Mutational analysis of a nanobody against a dienelactone hydrolase family protein

The starting design was a 124-residue nanobody that sat with all three of its binding loops, the CDRs, against a dienelactone hydrolase family protein from Bacillales. All structures and changes in binding described here were computed, and none was measured at the bench.

Target sequence: MLQILKNSSHLIIVIHEIYGINQHMENFCNLLSKQDFDVICPNLLEGEQPFNYSEEEIAYLHFMKNVGFSEAVRKIKNLLLDVKNEYEKNIFDWI

Starting nanobody: DVQLVESGGGLVQPGGSLRLSCAYSGSIDSIRSIDWYRQAPGKERELVAGIEFGYGGGADSTNYADSVKGRFTISRDSAKNTVYLQMNSLKPEDTAVYYCNAKTQLLRRKSDYWGQGTQVTVSS

Predicted complex (target, then binder):
Amino acid sequence: MLQILKNSSHLIIVIHEIYGINQHMENFCNLLSKQDFDVICPNLLEGEQPFNYSEEEIAYLHFMKNVGFSEAVRKIKNLLLDVKNEYEKNIFDWI
Amino acid sequence: DVQLVESGGGLVQPGGSLRLSCAYSGSIDSIRSIDWYRQAPGKERELVAGIEFGYGGGADSTNYADSVKGRFTISRDSAKNTVYLQMNSLKPEDTAVYYCNAKTQLLRRKSDYWGQGTQVTVSS
């Protein structure tokens, strides 16, 4: 999981693309953290290396076979339950 | 929470080899590092080797106690959710219960998790 902690009262939960937590996602999370947010991005690829943007078909097939949308939603819901009391109503999702 | 299960311990002759496994499960996205500790009878638990998890395309970072450098290798198979300790050139002084430890962080919450341990005995 990518975590950028700024001692903020506000949390953004960033959902990565099918490619995983690549450099683009890291740059995006860093930009959000500069706006006085704590930022987390759960790794839905379960510690697998991210795919290149040139690998769209392989990344999609890997996601559908080994991750799945139902499991991804379940993981995000469980994360929300784990963190909801630490940040009042100041939790935001970003795709 | 994280669950850890060690395996691969046993009895081996001096100069022999064993590979320990630490299978991790549960809230594994919060794991920052997995370390191997050992405890011999009447001694304190000591760090043997550690692996800090890289995320995304980042490489893992490894470290070793001086007593095991060049003999032991820690590695991770993230597809199997398992950390390995390859132990070569085993000596009687390596006899201990070996434990894996996971250090987790989610936001400000830091926790440690321990396995039950696996016995390694180096004897003729």
């Amino acid at each position: 999981m990518l975590q950028i902690l700024k001692n903020s009262s506000h949390l953004i939960i960033v959902i990565h693309e099918i490619y995983g937590i690549n450099q683009h996602m890291e740059n995006f999370c860093n930009l959000l953290s500069k706006q006085d947010f704590d930022v987390i991005c759960p790794n839905l690829l379960e510690g697998e290396q991210p795919f290149n943007y040139s690998e769209e078909e392989i990344a999609y097939l890997h996601f559908m076979k080994n991750v799945g949308f139902s499991e991804a939603v379940r993981k995000i819901k469980n994360l929300l339950l784990d963190v909801k009391n630490e940040y009042e109503k100041n939790i935001f999702d970003w795709i | 929470d994280v669950q850890l299960v060690e395996s691969g311990g046993g009895l081996v002759q001096p100069g022999g080899s064993l590979r320990l496994s630490c299978a991790y499960s549960g809230s594994i996205d919060s794991i920052r590092s997995i370390d191997w500790y050992r405890q011999a009878p009447g001694k304190e638990r000591e760090l043997v080797a550690g692996i800090e998890f890289g995320y995304g395309g980042g490489a893992d970072s490894t470290n070793y106690a001086d007593s095991v450098k060049g003999r032991f290798t820690i590695s991770r198979d993230s597809a199997k959710n398992t950390v390995y300790l390859q132990m070569n050139s085993l000596k009687p002084e390596d006899t201990a219960v070996y434990y894996c430890n996971a250090k987790t962080q989610l936001l400000r919450r830091k926790s440690d998790y321990w396995g039950q341990g696996t016995q390694v005995t180096v004897s003729s």

Residues are numbered sequentially along each chain, without an antibody scheme. In CDR1, D29 hydrogen-bonded to the backbone of target M1 and N43, and in CDR2, Y55 lay against target L2. In CDR3, Q105 and L107 made backbone hydrogen bonds to target Q3, L106 and L107 covered a largely nonpolar patch around target V83, and R109 formed a salt bridge with target E86. Each mutant was made from, and compared with, the best design so far, called the reference.

The CDR3 mutant L107G ranked about level with the starting design. The leucine had rested against target L11, V83, E86 and Y87. Glycine gave up that packing but kept the backbone hydrogen bond to target Q3. Binder D29 also lost its hold on target M1, while binder R108 gained hydrogen bonds to target E86, which may have compensated. The mutation was not kept.

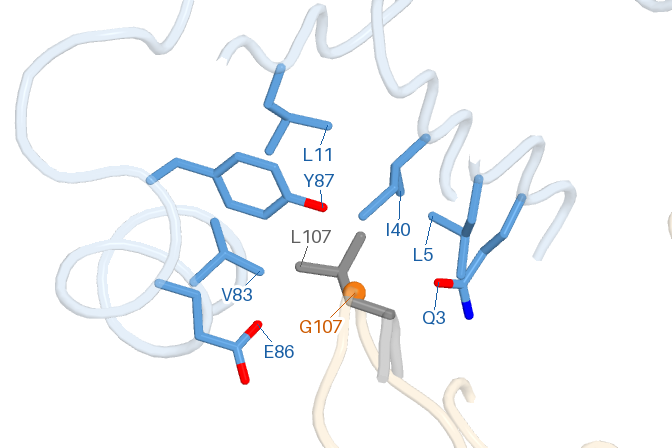
L107G near target Q3, L11, V83 and Y87, with the old side chain in gray, the new one in orange and target residues in blue. Here and below, any dashes link polar atoms that lie close in one sampled model; a bond that most other predictions lack is treated as absent in the text.

R108S, at the next position, was predicted to weaken binding. The arginine had only brushed target L5, N7 and D38, and the serine merely grazed target E86. A long, positive side chain near the acidic D38 may have helped even without close contact. Binder D29 also lost its hydrogen bonds to target M1. Arginine was retained.

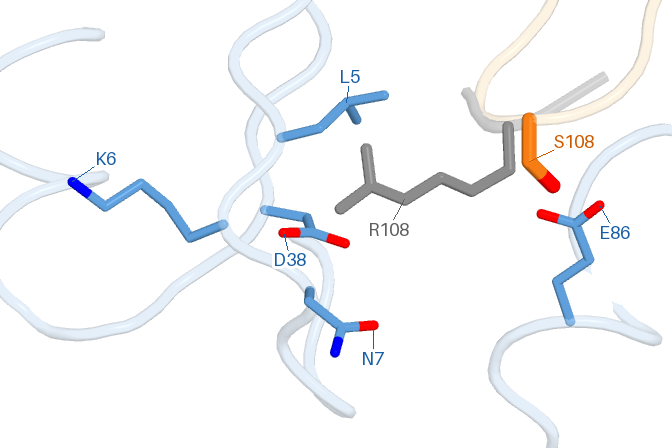
R108S with target L5, N7, D38 and E86.

The mutant L106H ranked worse and was set aside. Leucine had nestled among target M1, L79 and V83, whereas histidine left these nonpolar residues to hydrogen-bond with target D82. The new polar contact apparently did not repay the lost hydrophobic packing. Binder D29 again let go of target M1, although that had carried no net penalty in L107G.

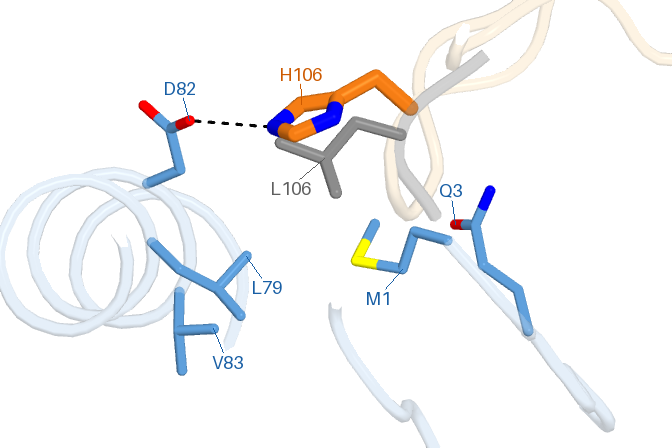
L106H among target M1, L79, D82 and V83.

S30K+G57S, which changed CDR1 and CDR2 together, was predicted to strengthen binding. S30 had made no lasting contact, but the longer, positive lysine formed a salt bridge with D82 on a target helix. G57 had lain loosely by target I21 and P50, while serine hydrogen-bonded to target Q23 and E26 and added a backbone hydrogen bond to E26. This comparison could not divide the credit between the mutations. Both were carried into the new reference.

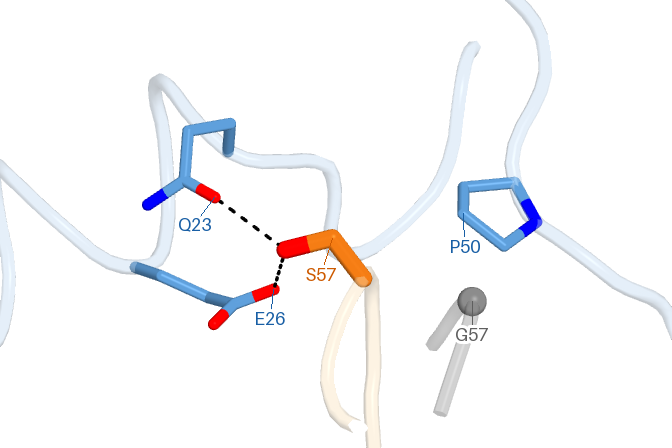
G57S beside target Q23, E26 and P50.

Q105K in CDR3 left predicted binding essentially unchanged and was not adopted. Lysine made the same backbone hydrogen bond to target Q3 as glutamine had. A contact made through the main chain can survive a change of side chain, which probably explained the tolerance.

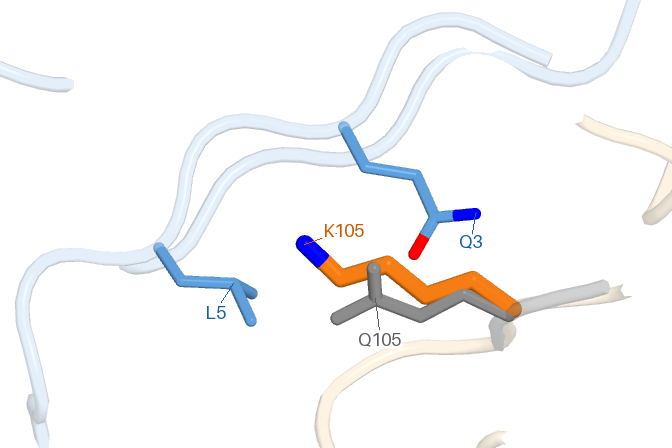
Q105K next to target Q3 and L5.

The double mutant R108I+R109N was expected to reduce affinity sharply. In the current reference, R108 hydrogen-bonded to target N7 and Y87 and formed a salt bridge with D38, while R109 paired with target D82 and E86. The mutant could not be placed reliably on the target, so its contacts were unknown. Removing both positive charges from an acidic surface was a plausible cause, though the share of each was unresolved. Both arginines stayed.

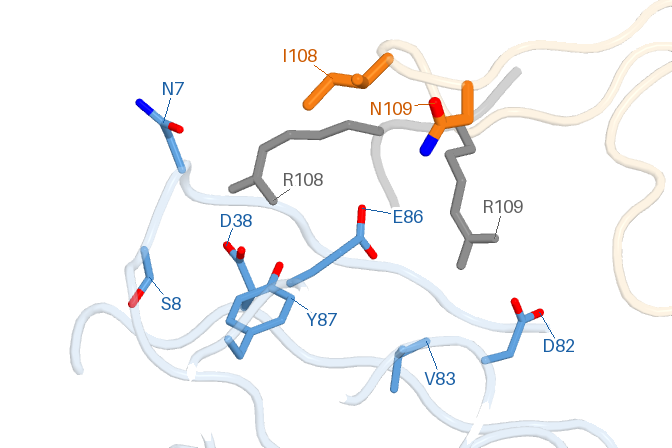
R108I+R109N laid onto the reference pose, with target N7, D38, D82, E86 and Y87.

With I28V+Y55F, the ranking hardly moved. In CDR1, the shorter valine lost the contact that I28 had made with target E46. In CDR2, phenylalanine settled against target M1, L2, I21 and E26, where the tyrosine of this reference had made only glancing contact. Binder S57, however, lost its side-chain hydrogen bonds to target Q23 and E26. Gains and losses may have cancelled, and neither mutation was kept.

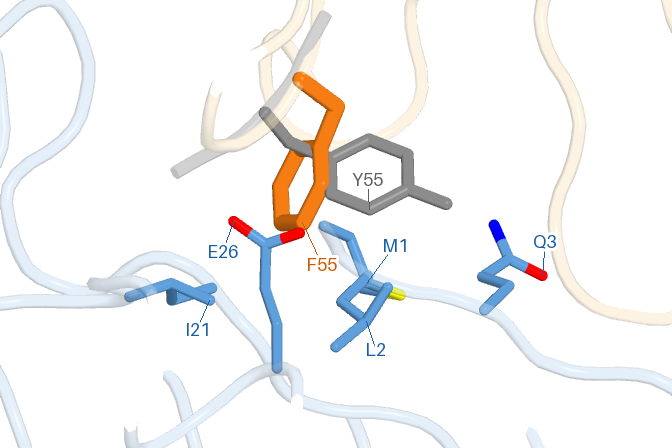
Y55F with target M1, L2, I21 and E26.

G54T in CDR2 ranked better and became the reference. Neither glycine nor threonine touched the target consistently, and binder R108 lost its hydrogen bond to target Y87, so the contacts did not explain the gain. One possibility was that threonine, whose branched side chain allows fewer backbone conformations, steadied the loop.

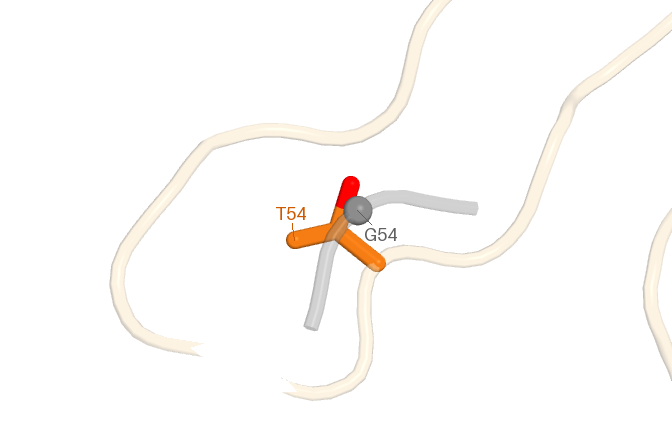
G54T in CDR2, with no target residue close enough to be drawn.

The CDR1 mutation I28T was expected to have little effect on affinity. Isoleucine now only skimmed target E46, and threonine made no persistent contact. Binder D29 lost its packing against target P42 without evident cost. Position 28 appeared to be peripheral, and the reference stood.

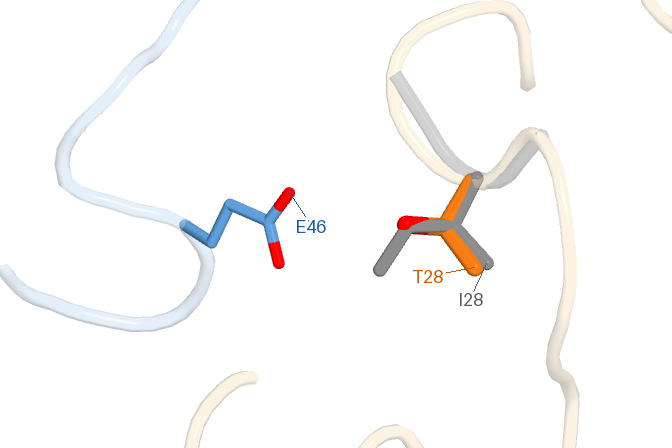
I28T near target E46.

Y55F, this time made alone in the reference carrying T54, was predicted to weaken binding. Both rings lay against target M1 and L2, so local packing did not account for the result. Elsewhere, binder S57 lost a hydrogen bond to target E26, while binder R32 gained one to the backbone of target M1. Since Y55F had been neutral alongside I28V in the earlier reference, the value of the tyrosine hydroxyl may have depended on its surroundings. Tyrosine was retained.

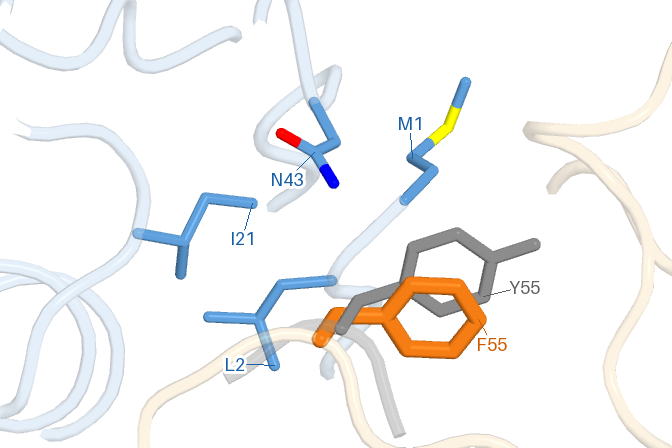
Y55F beside target M1, L2, I21 and N43.

The reversion S57G ranked about the same as the reference. Glycine lost the side-chain hydrogen bonds to target Q23 and E26 but preserved the backbone bond to E26. The serine hydroxyl therefore seemed dispensable. This pointed to K30 as the likelier source of the gain from S30K+G57S, although T54 had since altered the loop. Serine remained in the reference.

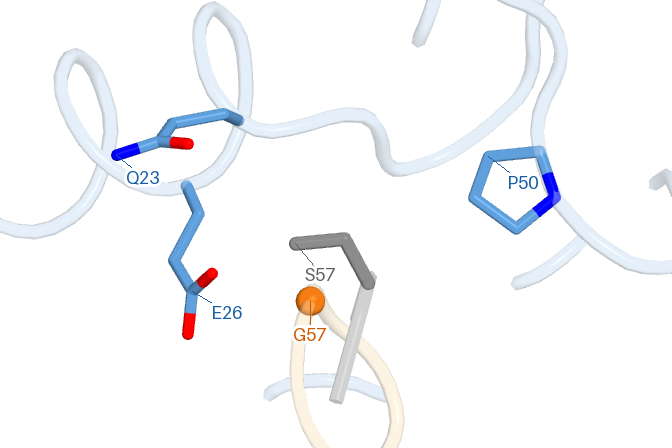
S57G with target Q23, E26 and P50.

For D29M+S57H, a large loss of affinity was predicted. D29 had fitted against target M1, P42 and N43, hydrogen-bonding to the backbone of M1 and N43, and S57 had bonded to target Q23 and E26. No dependable binding arrangement emerged for the mutant, which was discarded. Methionine cannot reproduce the hydrogen bonds of a carboxylate, and histidine is much bulkier than serine, so either mutation could have been responsible.

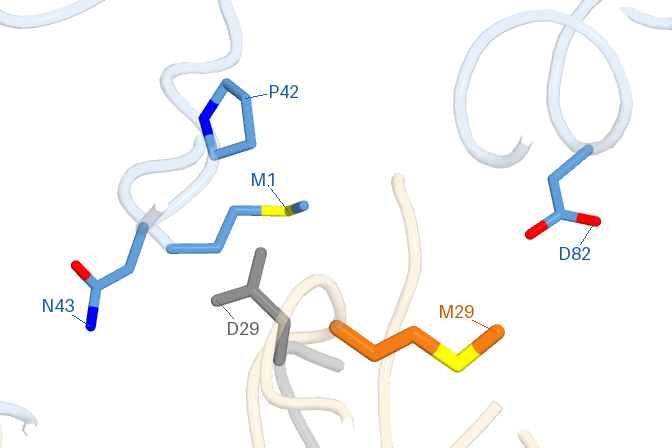
D29M with target M1, P42, N43 and D82.

D29K+G56M ranked far worse and was also dropped. Lysine lost the aspartate's hydrogen bonds and only grazed target M1, N43, L45 and E46. In CDR2, methionine lay against target L2 and E26, where glycine had made little contact, but binder Y55 lost its own packing against L2. Framework residues S78 and A79 also parted from target G47. Disruption of the D29 site was a reasonable explanation, though crowding by the methionine could have contributed.

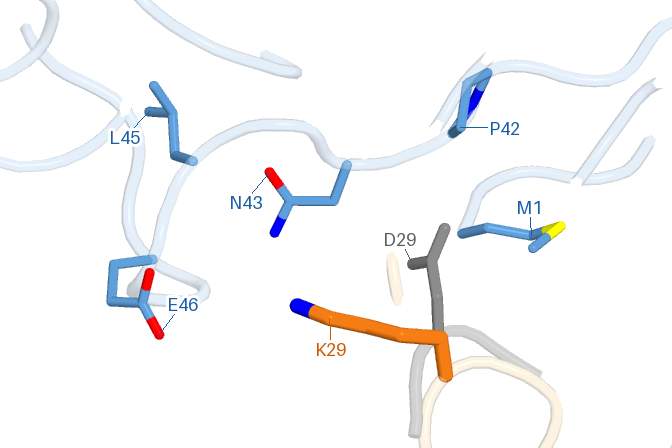
D29K near target M1, P42, N43, L45 and E46.

The single mutant G56P was expected to reduce affinity. Proline pressed against target I21, N22 and E26, more closely than glycine had, but neighboring binder S57 lost its hydrogen bonds to target Q23 and E26. These included the backbone bond that had survived in S57G. The rigid proline probably reshaped the loop at a cost greater than the added packing, and glycine was kept.

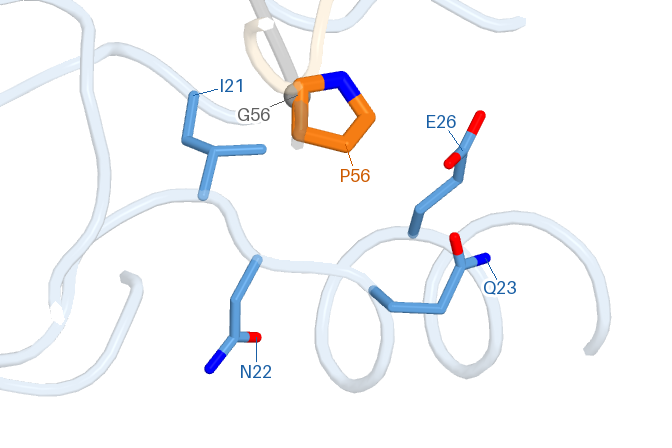
G56P beside target I21, N22, Q23 and E26.

G56K+S57T was predicted to weaken binding. Lysine formed a salt bridge with target E26, which glycine had scarcely reached. Threonine, however, made none of the serine's hydrogen bonds and lay loosely by target Q49 and P50. As with proline, a new contact at position 56 came with loss of the backbone bond from position 57, suggesting that the path of the loop mattered more. Neither mutation was isolated, and neither was carried forward.

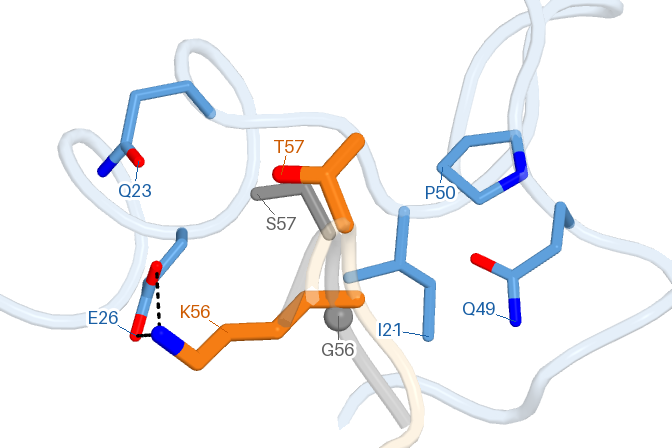
G56K+S57T with target Q23, E26, Q49 and P50.

The CDR1 mutant I28L+D29S ranked worse than the reference. Leucine lost the faint contact of I28 with target E46. Serine kept the main-chain hydrogen bond with target M1, but lost the aspartate's packing and its side-chain bonds to the backbone of target M1 and N43. Framework A79 also lost its bond to target G47. Because position 28 had tolerated threonine, D29S was the more likely cause.

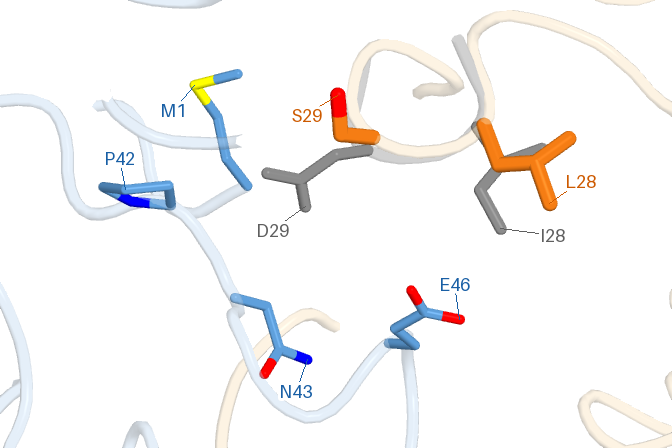
I28L+D29S near target M1, P42, N43 and E46.

The best design overall was therefore S30K+G54T+G57S. It ranked far better than the starting nanobody, although its interface was predicted with only moderate confidence.

Final nanobody: DVQLVESGGGLVQPGGSLRLSCAYSGSIDKIRSIDWYRQAPGKERELVAGIEFTYGSGADSTNYADSVKGRFTISRDSAKNTVYLQMNSLKPEDTAVYYCNAKTQLLRRKSDYWGQGTQVTVSS

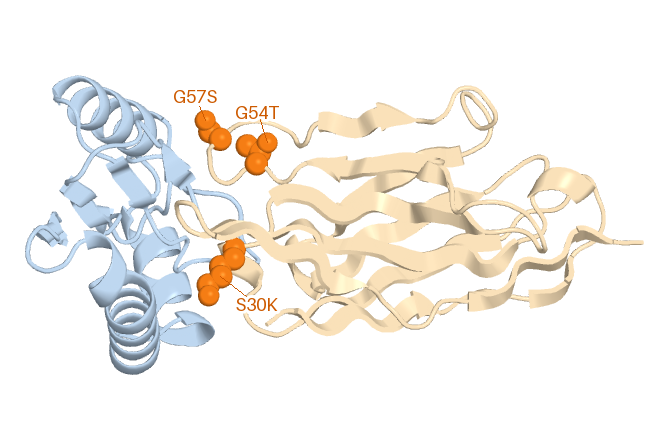
The final complex, with the target in pale blue, the nanobody in pale orange and the side chains of S30K+G54T+G57S as orange spheres.

Taken together, the predictions favored a binder that brought positive charge to the target's acidic surface, with K30 and R109 facing target D82, R109 also reaching E86, and R108 near target N7 and D38. They favored aspartate at binder position 29 to engage the backbone of target M1 and N43, and a nonpolar leucine at 106 against target M1, L79 and V83. In CDR2 they preferred threonine at 54, tyrosine at 55, glycine at 56, and serine or glycine at 57, preserving the backbone bond to target E26. The side chains at binder positions 28, 105 and 107 mattered less among the substitutions tried. The changes to avoid were removing the CDR3 arginines, replacing D29, putting a polar residue such as histidine at 106, and enlarging position 56, even where doing so created a new contact.